# Changes to an antibody Fv against an AlpA-family regulator

A lone phenylalanine sat in a helix of the target, an AlpA-family transcriptional regulator from Xanthomonadales. It shared the binding site with leucines, isoleucines, a short alanine-glycine-alanine stretch and several charged side chains.

Target sequence: MQQIEPTNTPLANKVPQACARLGIGRTALYELLKAGALRSIKVGTRTLIPESELLKFIDQRMQARE

Starting Fv: VH: QVQLQESGPGLVKPSETLSLTCTVSGGSISNAVYYWGWIRQPPGKGLEWIGSIYHTGNTLYNPSLKSRVTISVDTSKNQFSLKMNSMTAADTAVYYCARIDLFLERRGGLKLLLFFDYWGQGTLVTVSS VL: QSALTQPPSVSGAPGQRVAISCTGSSANIGEYDSVHWYQQLPRTAPKLLIYGASNRASGVPDRFSGSQSGTSASLVITGLQPEDEADYFCQSYDSSLSARVFGTGTKVTVL

Folding the sequences together gives this model.
């Protein structure tokens, strides 16, 4: 019997989840959001980082640099 | 190699506006993994971050300077600029532009680092009547 | 009052070991942010030396090493050379100031 391992996080990440995944503090994460380097959405009063935006951010930084 | 070069006047009168431009060569200012920043250093003193800009035009400012600073980017010219209003003698400094690398390090997990990896040579701005 | 404090100067003879401290707080080094180090030779721009606490930038000799623990960081130069005479600055992000902050700077003198 195989246990189904989750292959992705929720469709959107809460701020603490995004911080943990990027290894940065909350204030540094909000700086990324303010600059637009990492995109977020508002759901009510909450800030969420779509999984697709987080993965795009990671992928862009794993490619060869100039 | 990427190179950054500051340009602008070296002398500014009190109360007037400083205007500097940084020209980037050997790399693209539109690269999504970089911020572009301004730092200053009063003669014989330490370094102060002024602010940074992402290629989309969004800015981050040192709150101590935010009320009189505007940073802008012109991606078609591969340049970004600094304007600082209401200059005083205390603003006399060498002004540097620099690239900020948004570097993703793997160290048992992911860790995002932000550091100034390339600097311009600096330009002295003297505020004097 | 600076957010990152460094000794104003340290000195050593050629071949000796010197250490430069960078003392911060829970608002900067004590958060997730790593410390970076810059070398500034006389009348030149700063140059990246160490990033992410302990990684040497390209072309930096392995006699330079960095570490970070708690709310403090350290840059160590072993086998001190005359060309290491420069100012050294640590740098971090400070959440209480909402700013990138540099240390007060340390002049290394080679005797």

None of these binders was made or tested, so all structures and binding effects were computed predictions. HC and LC mark the binder's heavy and light chains, each numbered sequentially. Every mutant was built from, and compared with, the best design so far, called the parent.

## HC T56N and HC L110G

With HC T56N and HC L110G, the binder was predicted to be far looser than the parent. HC Leu110 in CDR-H3 had rested against target Ile58, while HC Thr56 in CDR-H2 only grazed target Ala35. The mutant could not be placed reliably. Glycine may have removed a hydrophobic contact and loosened the loop, but neither change was tried alone.

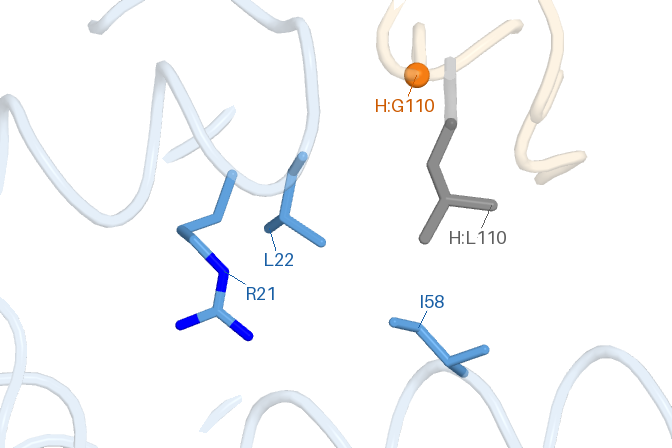
HC L110G is shown near target Arg21, Leu22 and Ile58, with the old side chain gray, the new residue orange and target residues blue. These views use one predicted model apiece and draw its polar contacts as dashes; the text follows the consensus of the predictions, so the two can differ.

## HC Y34P

HC Y34P greatly weakened predicted binding. HC Tyr34 in CDR-H1 had only brushed target Arg65 and Glu66, yet no dependable complex emerged. Proline restricts the backbone and lacks an amide hydrogen, so it may have distorted the loop.

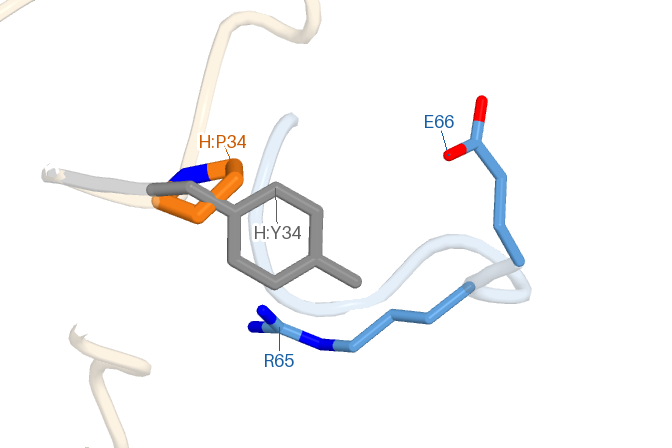
HC Y34P is overlaid on the parent's pose beside target Arg65 and Glu66.

## HC L60V and LC D33R

Modelled binding strength with HC L60V and LC D33R seemed far lower than for the parent. HC Leu60 in CDR-H2 had lain against target Glu31, Lys34 and Ala35, and LC Asp33 in CDR-L1 had just reached target Ala28. The mutant's placement was uncertain, and this pairing could not separate the shorter side chain from the charge reversal.

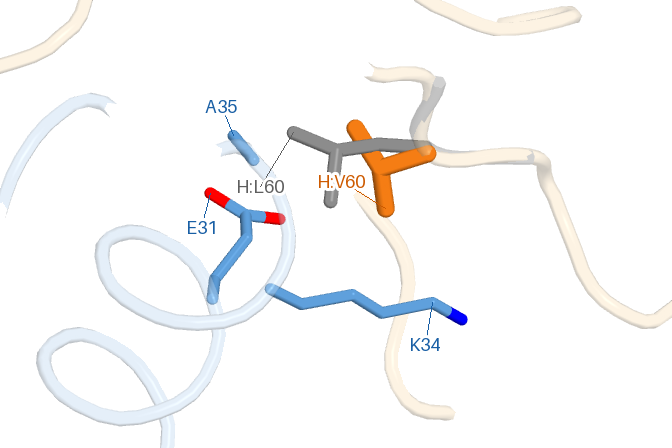
HC L60V is overlaid on the parent's pose beside target Glu31, Lys34 and Ala35.

## HC N31Y

The HC N31Y mutant was expected to bind far more loosely than the parent. HC Asn31 in CDR-H1 had made only marginal contact with target Glu66, and tyrosine left no trustworthy pose. So small a contact did not explain the loss.

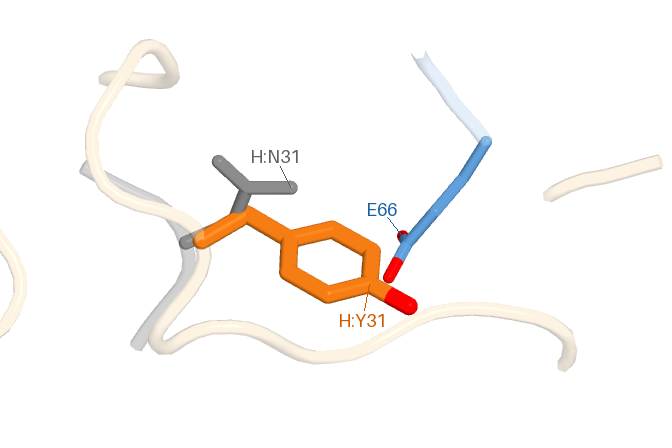
HC N31Y is overlaid on the parent's pose beside target Glu66.

## LC S95D

LC S95D improved predicted binding and was carried forward. This CDR-L3 position sat against target Thr27 both before and after. A carboxylate can accept a hydrogen bond from threonine and may have suited this neighbour, although no new bond appeared in this model.

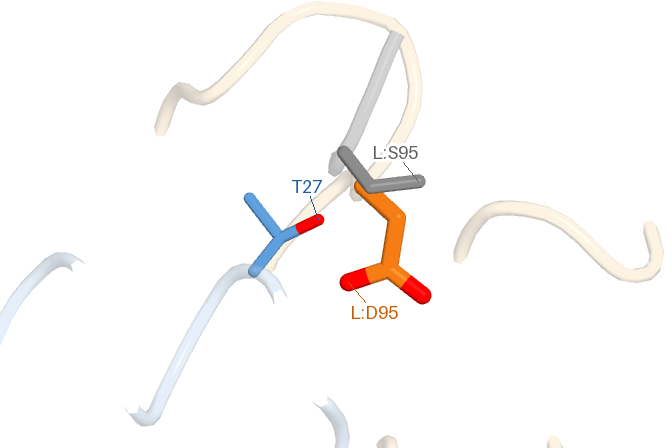
LC S95D is shown beside target Thr27.

## HC L60K and HC L112A

Computed binding strength with HC L60K and HC L112A fell far below the parent's. HC Leu112 in CDR-H3 had nestled against target Ile24, Leu32 and Phe57, with a backbone-to-backbone hydrogen bond to target Leu22. No convincing pose remained. Alanine probably left that hydrophobic patch underfilled, while lysine at HC 60 may have been repelled by target Lys34.

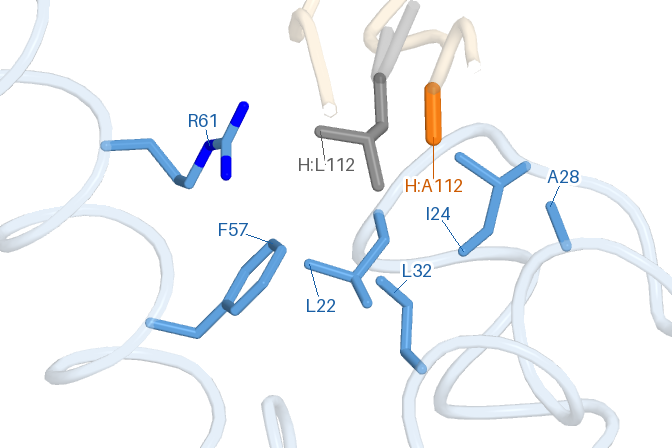
HC L112A is shown with target residues including Leu22, Ile24, Leu32 and Phe57.

## HC L102W

HC L102W gave a binder predicted to be much looser than the parent. In CDR-H3, tryptophan kept leucine's contact with target Arg61 and added packing and a backbone hydrogen bond to target Arg65. However, the pose shifted. LC Tyr32 gained target Ala20, but HC Val33, Tyr35 and Tyr54 lost target Arg61, Ala37 and Gly36, respectively. The large ring apparently won local contacts at its neighbours' expense.

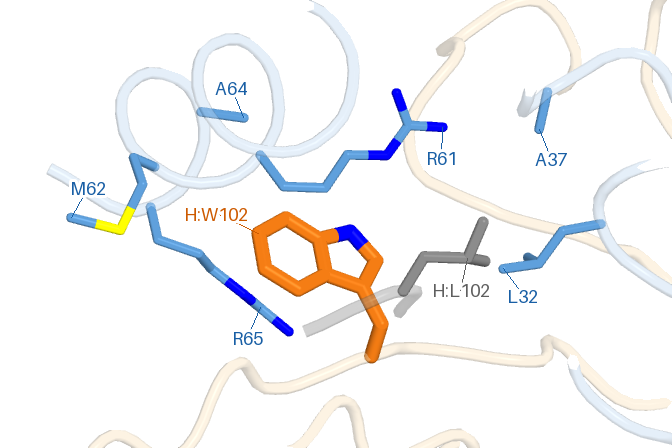
HC L102W is shown with target residues including Arg61, Met62 and Arg65.

## HC L102I

HC L102I had little effect on predicted binding and was not kept. Isoleucine leaned on target Arg61 as leucine had, though HC Tyr35 lost target Ala37. The position seemed to tolerate different branching at the same size better than added bulk.

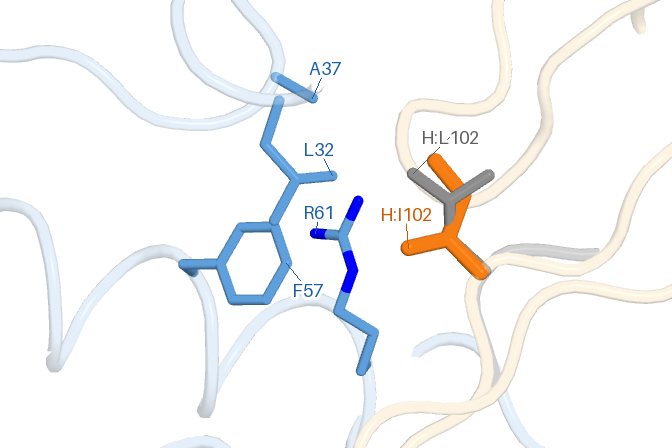
HC L102I is shown with target Leu32, Ala37, Phe57 and Arg61.

## HC L112Y and LC S98K

Predicted binding strength with HC L112Y and LC S98K was far lower than for the parent. The complex could not be modelled with confidence. Tyrosine may have been too large and polar for leucine's place against target Ile24, Leu32 and Phe57. LC Ser98 in CDR-L3 had only skimmed target Thr27, but the new charge there could also have contributed.

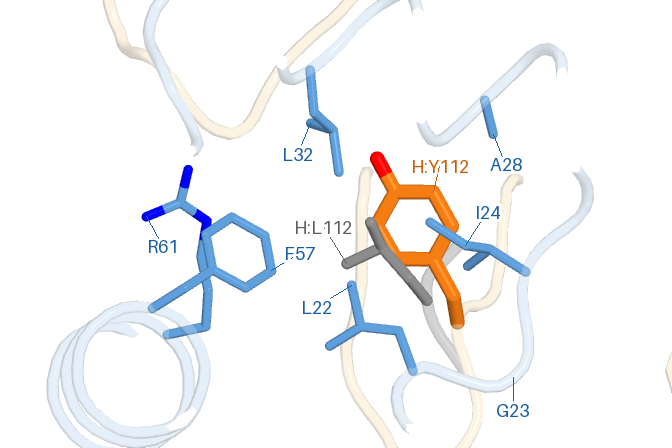
HC L112Y is shown with target residues including Gly23, Ile24, Leu32 and Phe57.

## HC L60Q and HC L112Y

With HC L60Q and HC L112Y, the binder was computed to be far looser than the parent. One leucine had contacted the target's Glu31 and Lys34, the other its hydrophobic patch, and their replacement left no reliable pose. A second loss involving HC Tyr112 cast suspicion on that residue without isolating it.

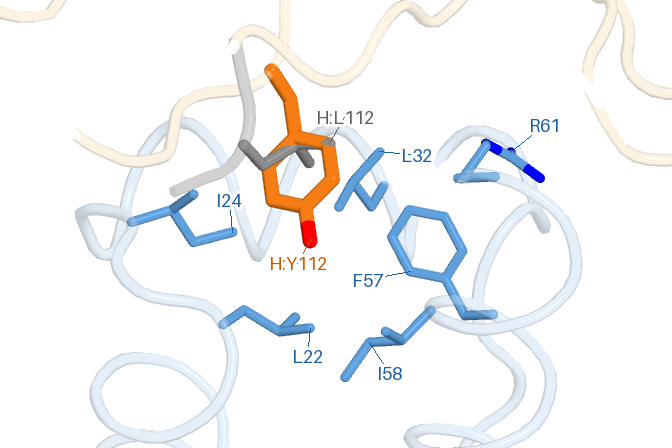
HC L112Y is shown with target residues including Ile24, Leu32, Phe57 and Ile58.

## HC L102R and HC F103D

HC L102R with HC F103D sharply weakened modelled binding. These CDR-H3 neighbours had lain against target Arg61 and Arg65, respectively, and the mutant had no well-defined placement. Two charged residues may have sacrificed nonpolar packing along the arginine side chains, and HC Arg102 may also have met repulsion.

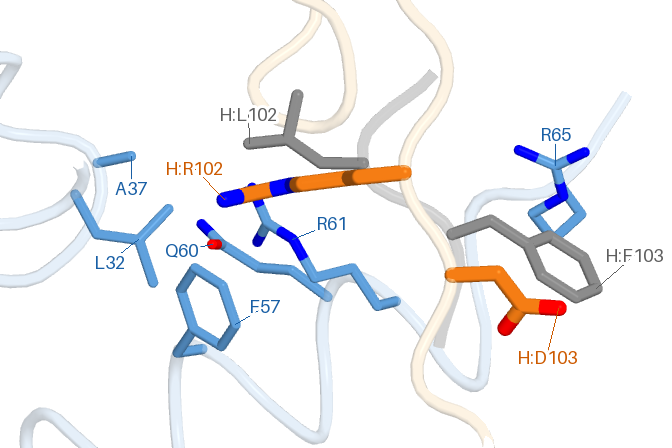
HC L102R and HC F103D are overlaid on the parent's pose near target residues including Arg61 and Arg65.

## HC T56W and HC D101S

Expected binding strength with HC T56W and HC D101S was far below the parent's. Serine could not supply the salt bridge from HC Asp101 in CDR-H3 to target Arg65, and tryptophan added bulk where threonine had grazed target Ala35. Either could have accounted for the lack of a credible pose.

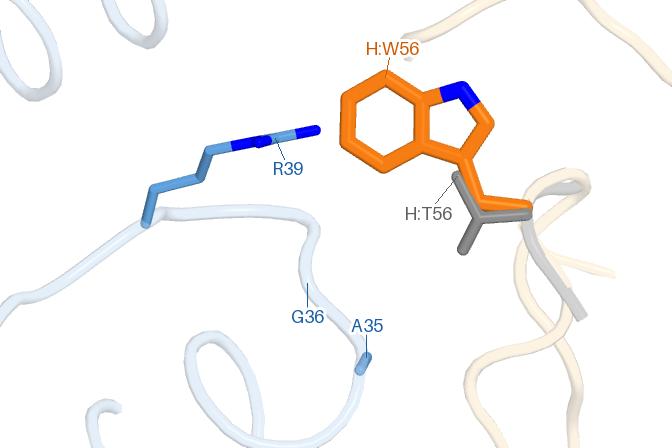
HC T56W is overlaid on the parent's pose beside target Ala35, Gly36 and Arg39.

## HC L114M

The HC L114M mutant was predicted to be tighter and became the parent. HC Leu114 in CDR-H3 had made no consistent target contact, whereas methionine reached target Leu32. Its longer, flexible side chain probably extended coverage of the hydrophobic patch, outweighing a lost contact between HC Tyr35 and target Ala37.

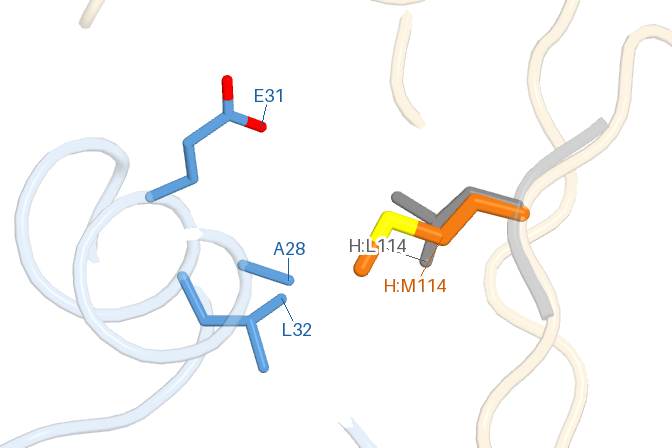
HC L114M is shown with target Ala28, Glu31 and Leu32.

## HC L60V

HC L60V alone left predicted binding about the same and was not kept. In this parent, leucine touched target Glu31 and Lys34, and valine retained only Glu31. That tolerance pointed to LC D33R as the likelier cause of the earlier paired loss, although the parent had since changed.

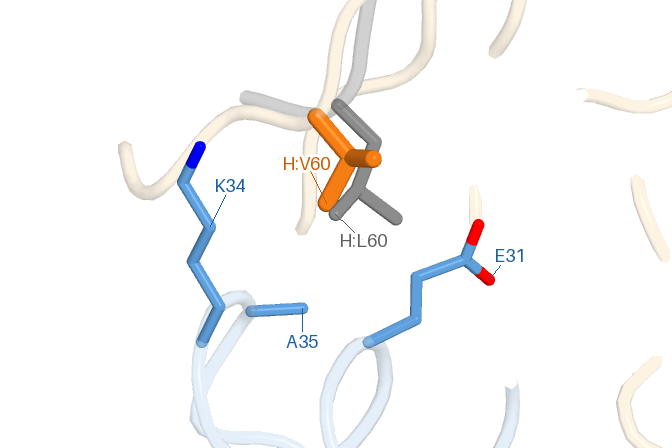
HC L60V is shown with target Glu31, Lys34 and Ala35.

## HC Y35W

Modelled binding strength for HC Y35W seemed far lower than for the parent. This CDR-H1 position still met target Ala35, but HC Val33 lost target Gln60, HC Tyr54 lost target Gly36, and HC Asn58 lost its hydrogen bond to the target Ala35 backbone. The larger ring may have pushed its neighbours away from these small target residues.

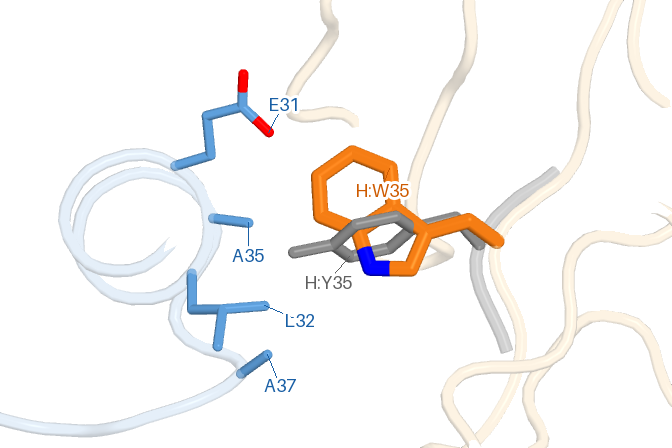
HC Y35W is shown with target Glu31, Leu32, Ala35 and Ala37.

## HC F103R and LC Y93L

With HC F103R and LC Y93L, the binder was predicted to be tighter, and both changes were kept. LC Leu93 in CDR-L3 preserved tyrosine's packing against target Thr27 and Ala28. HC Arg103 replaced packing against target Arg65 with a nearby like charge, normally unfavorable. Elsewhere, HC Leu102 gained a backbone hydrogen bond to target Arg65 and LC Asp95 a hydrogen bond to target Thr27, while HC Val33 lost target Gln60. The new bonds may have explained the gain, but neither change could be credited alone.

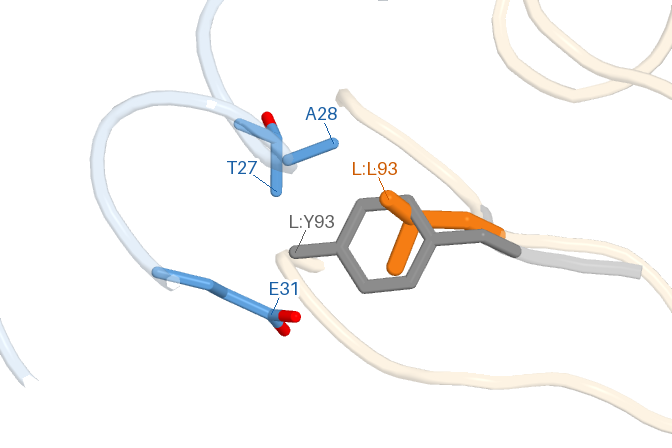
LC Y93L is shown with target Thr27, Ala28 and Glu31.

## HC K111R and LC L93D

HC K111R with LC L93D greatly weakened predicted binding. HC 111 in CDR-H3 only brushed target Leu22 and Gly23 with either side chain. LC Asp93 lost target Thr27 and scarcely reached target Ala28. New contacts formed from HC Tyr35 to target Glu31 and from HC Asn58 and Thr59 to target Lys34, but HC Val33 lost target Arg61 and Arg65, and HC Tyr54 lost target Gly36. Poorer packing and a negative charge near target Glu31 made LC L93D the likelier cause, though it was not isolated.

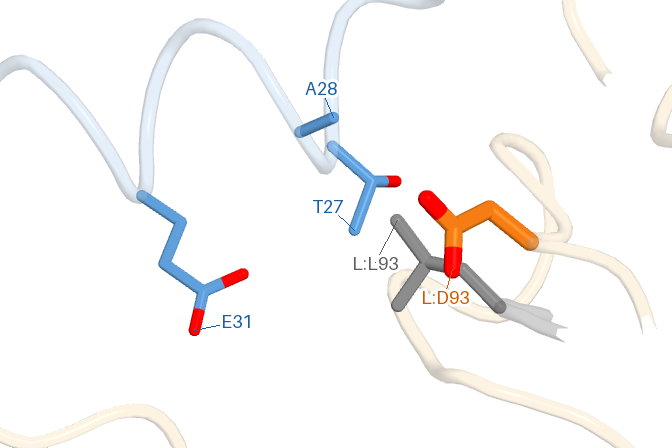
LC L93D is shown with target Thr27, Ala28 and Glu31.

## The design with LC S95D, HC L114M, HC F103R and LC Y93L

The best design carried these four changes. It was predicted to bind far better than the starting Fv, with a confidently modelled interface.

Final sequence: VH: QVQLQESGPGLVKPSETLSLTCTVSGGSISNAVYYWGWIRQPPGKGLEWIGSIYHTGNTLYNPSLKSRVTISVDTSKNQFSLKMNSMTAADTAVYYCARIDLRLERRGGLKLLMFFDYWGQGTLVTVSS VL: QSALTQPPSVSGAPGQRVAISCTGSSANIGEYDSVHWYQQLPRTAPKLLIYGASNRASGVPDRFSGSQSGTSASLVITGLQPEDEADYFCQSLDDSLSARVFGTGTKVTVL

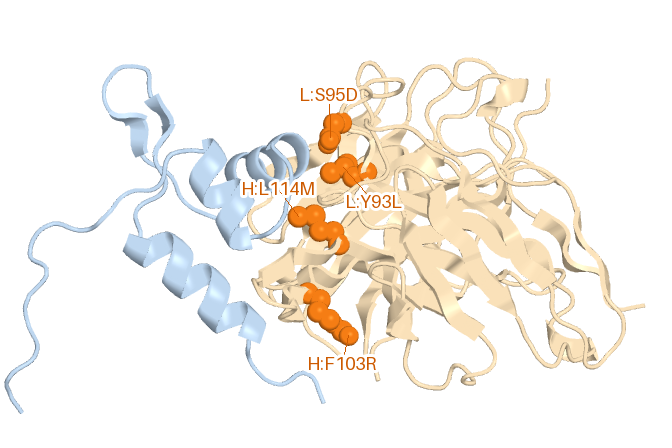
The final complex is shown with the target pale blue, the binder pale orange and the side chains changed from the start as orange spheres.

## What the predictions favored

The predictions favored aliphatic CDR-H3 side chains on the target's hydrophobic surface: HC Leu112 against Ile24, Leu32 and Phe57, HC Met114 against Leu32, and HC Leu104 and Leu110 against Ile58. HC 102 accepted leucine or isoleucine, and HC 60 leucine or valine. HC Tyr35 and Tyr54 covered the target's Ala35 to Ala37 stretch, with HC Thr56 and Asn58 bonding to its backbone.

Salt bridges joined HC Asp101 to target Arg65 and LC Arg100 to target Glu31. LC Tyr32 covered the target's Gly23 to Gly25 loop. Near target Thr27, the models favored aspartate at LC 95 and leucine at LC 93, the latter alongside HC Arg103.

The clearest changes to avoid were tryptophan at HC 35 or 102, proline at HC 34 and tyrosine at HC 31. Paired changes argued less directly against resizing HC Leu112, removing HC Leu110 or Asp101, reversing the charge of LC Asp33, or placing an acid at LC 93. Slight contact with the target did not make a position safe to change.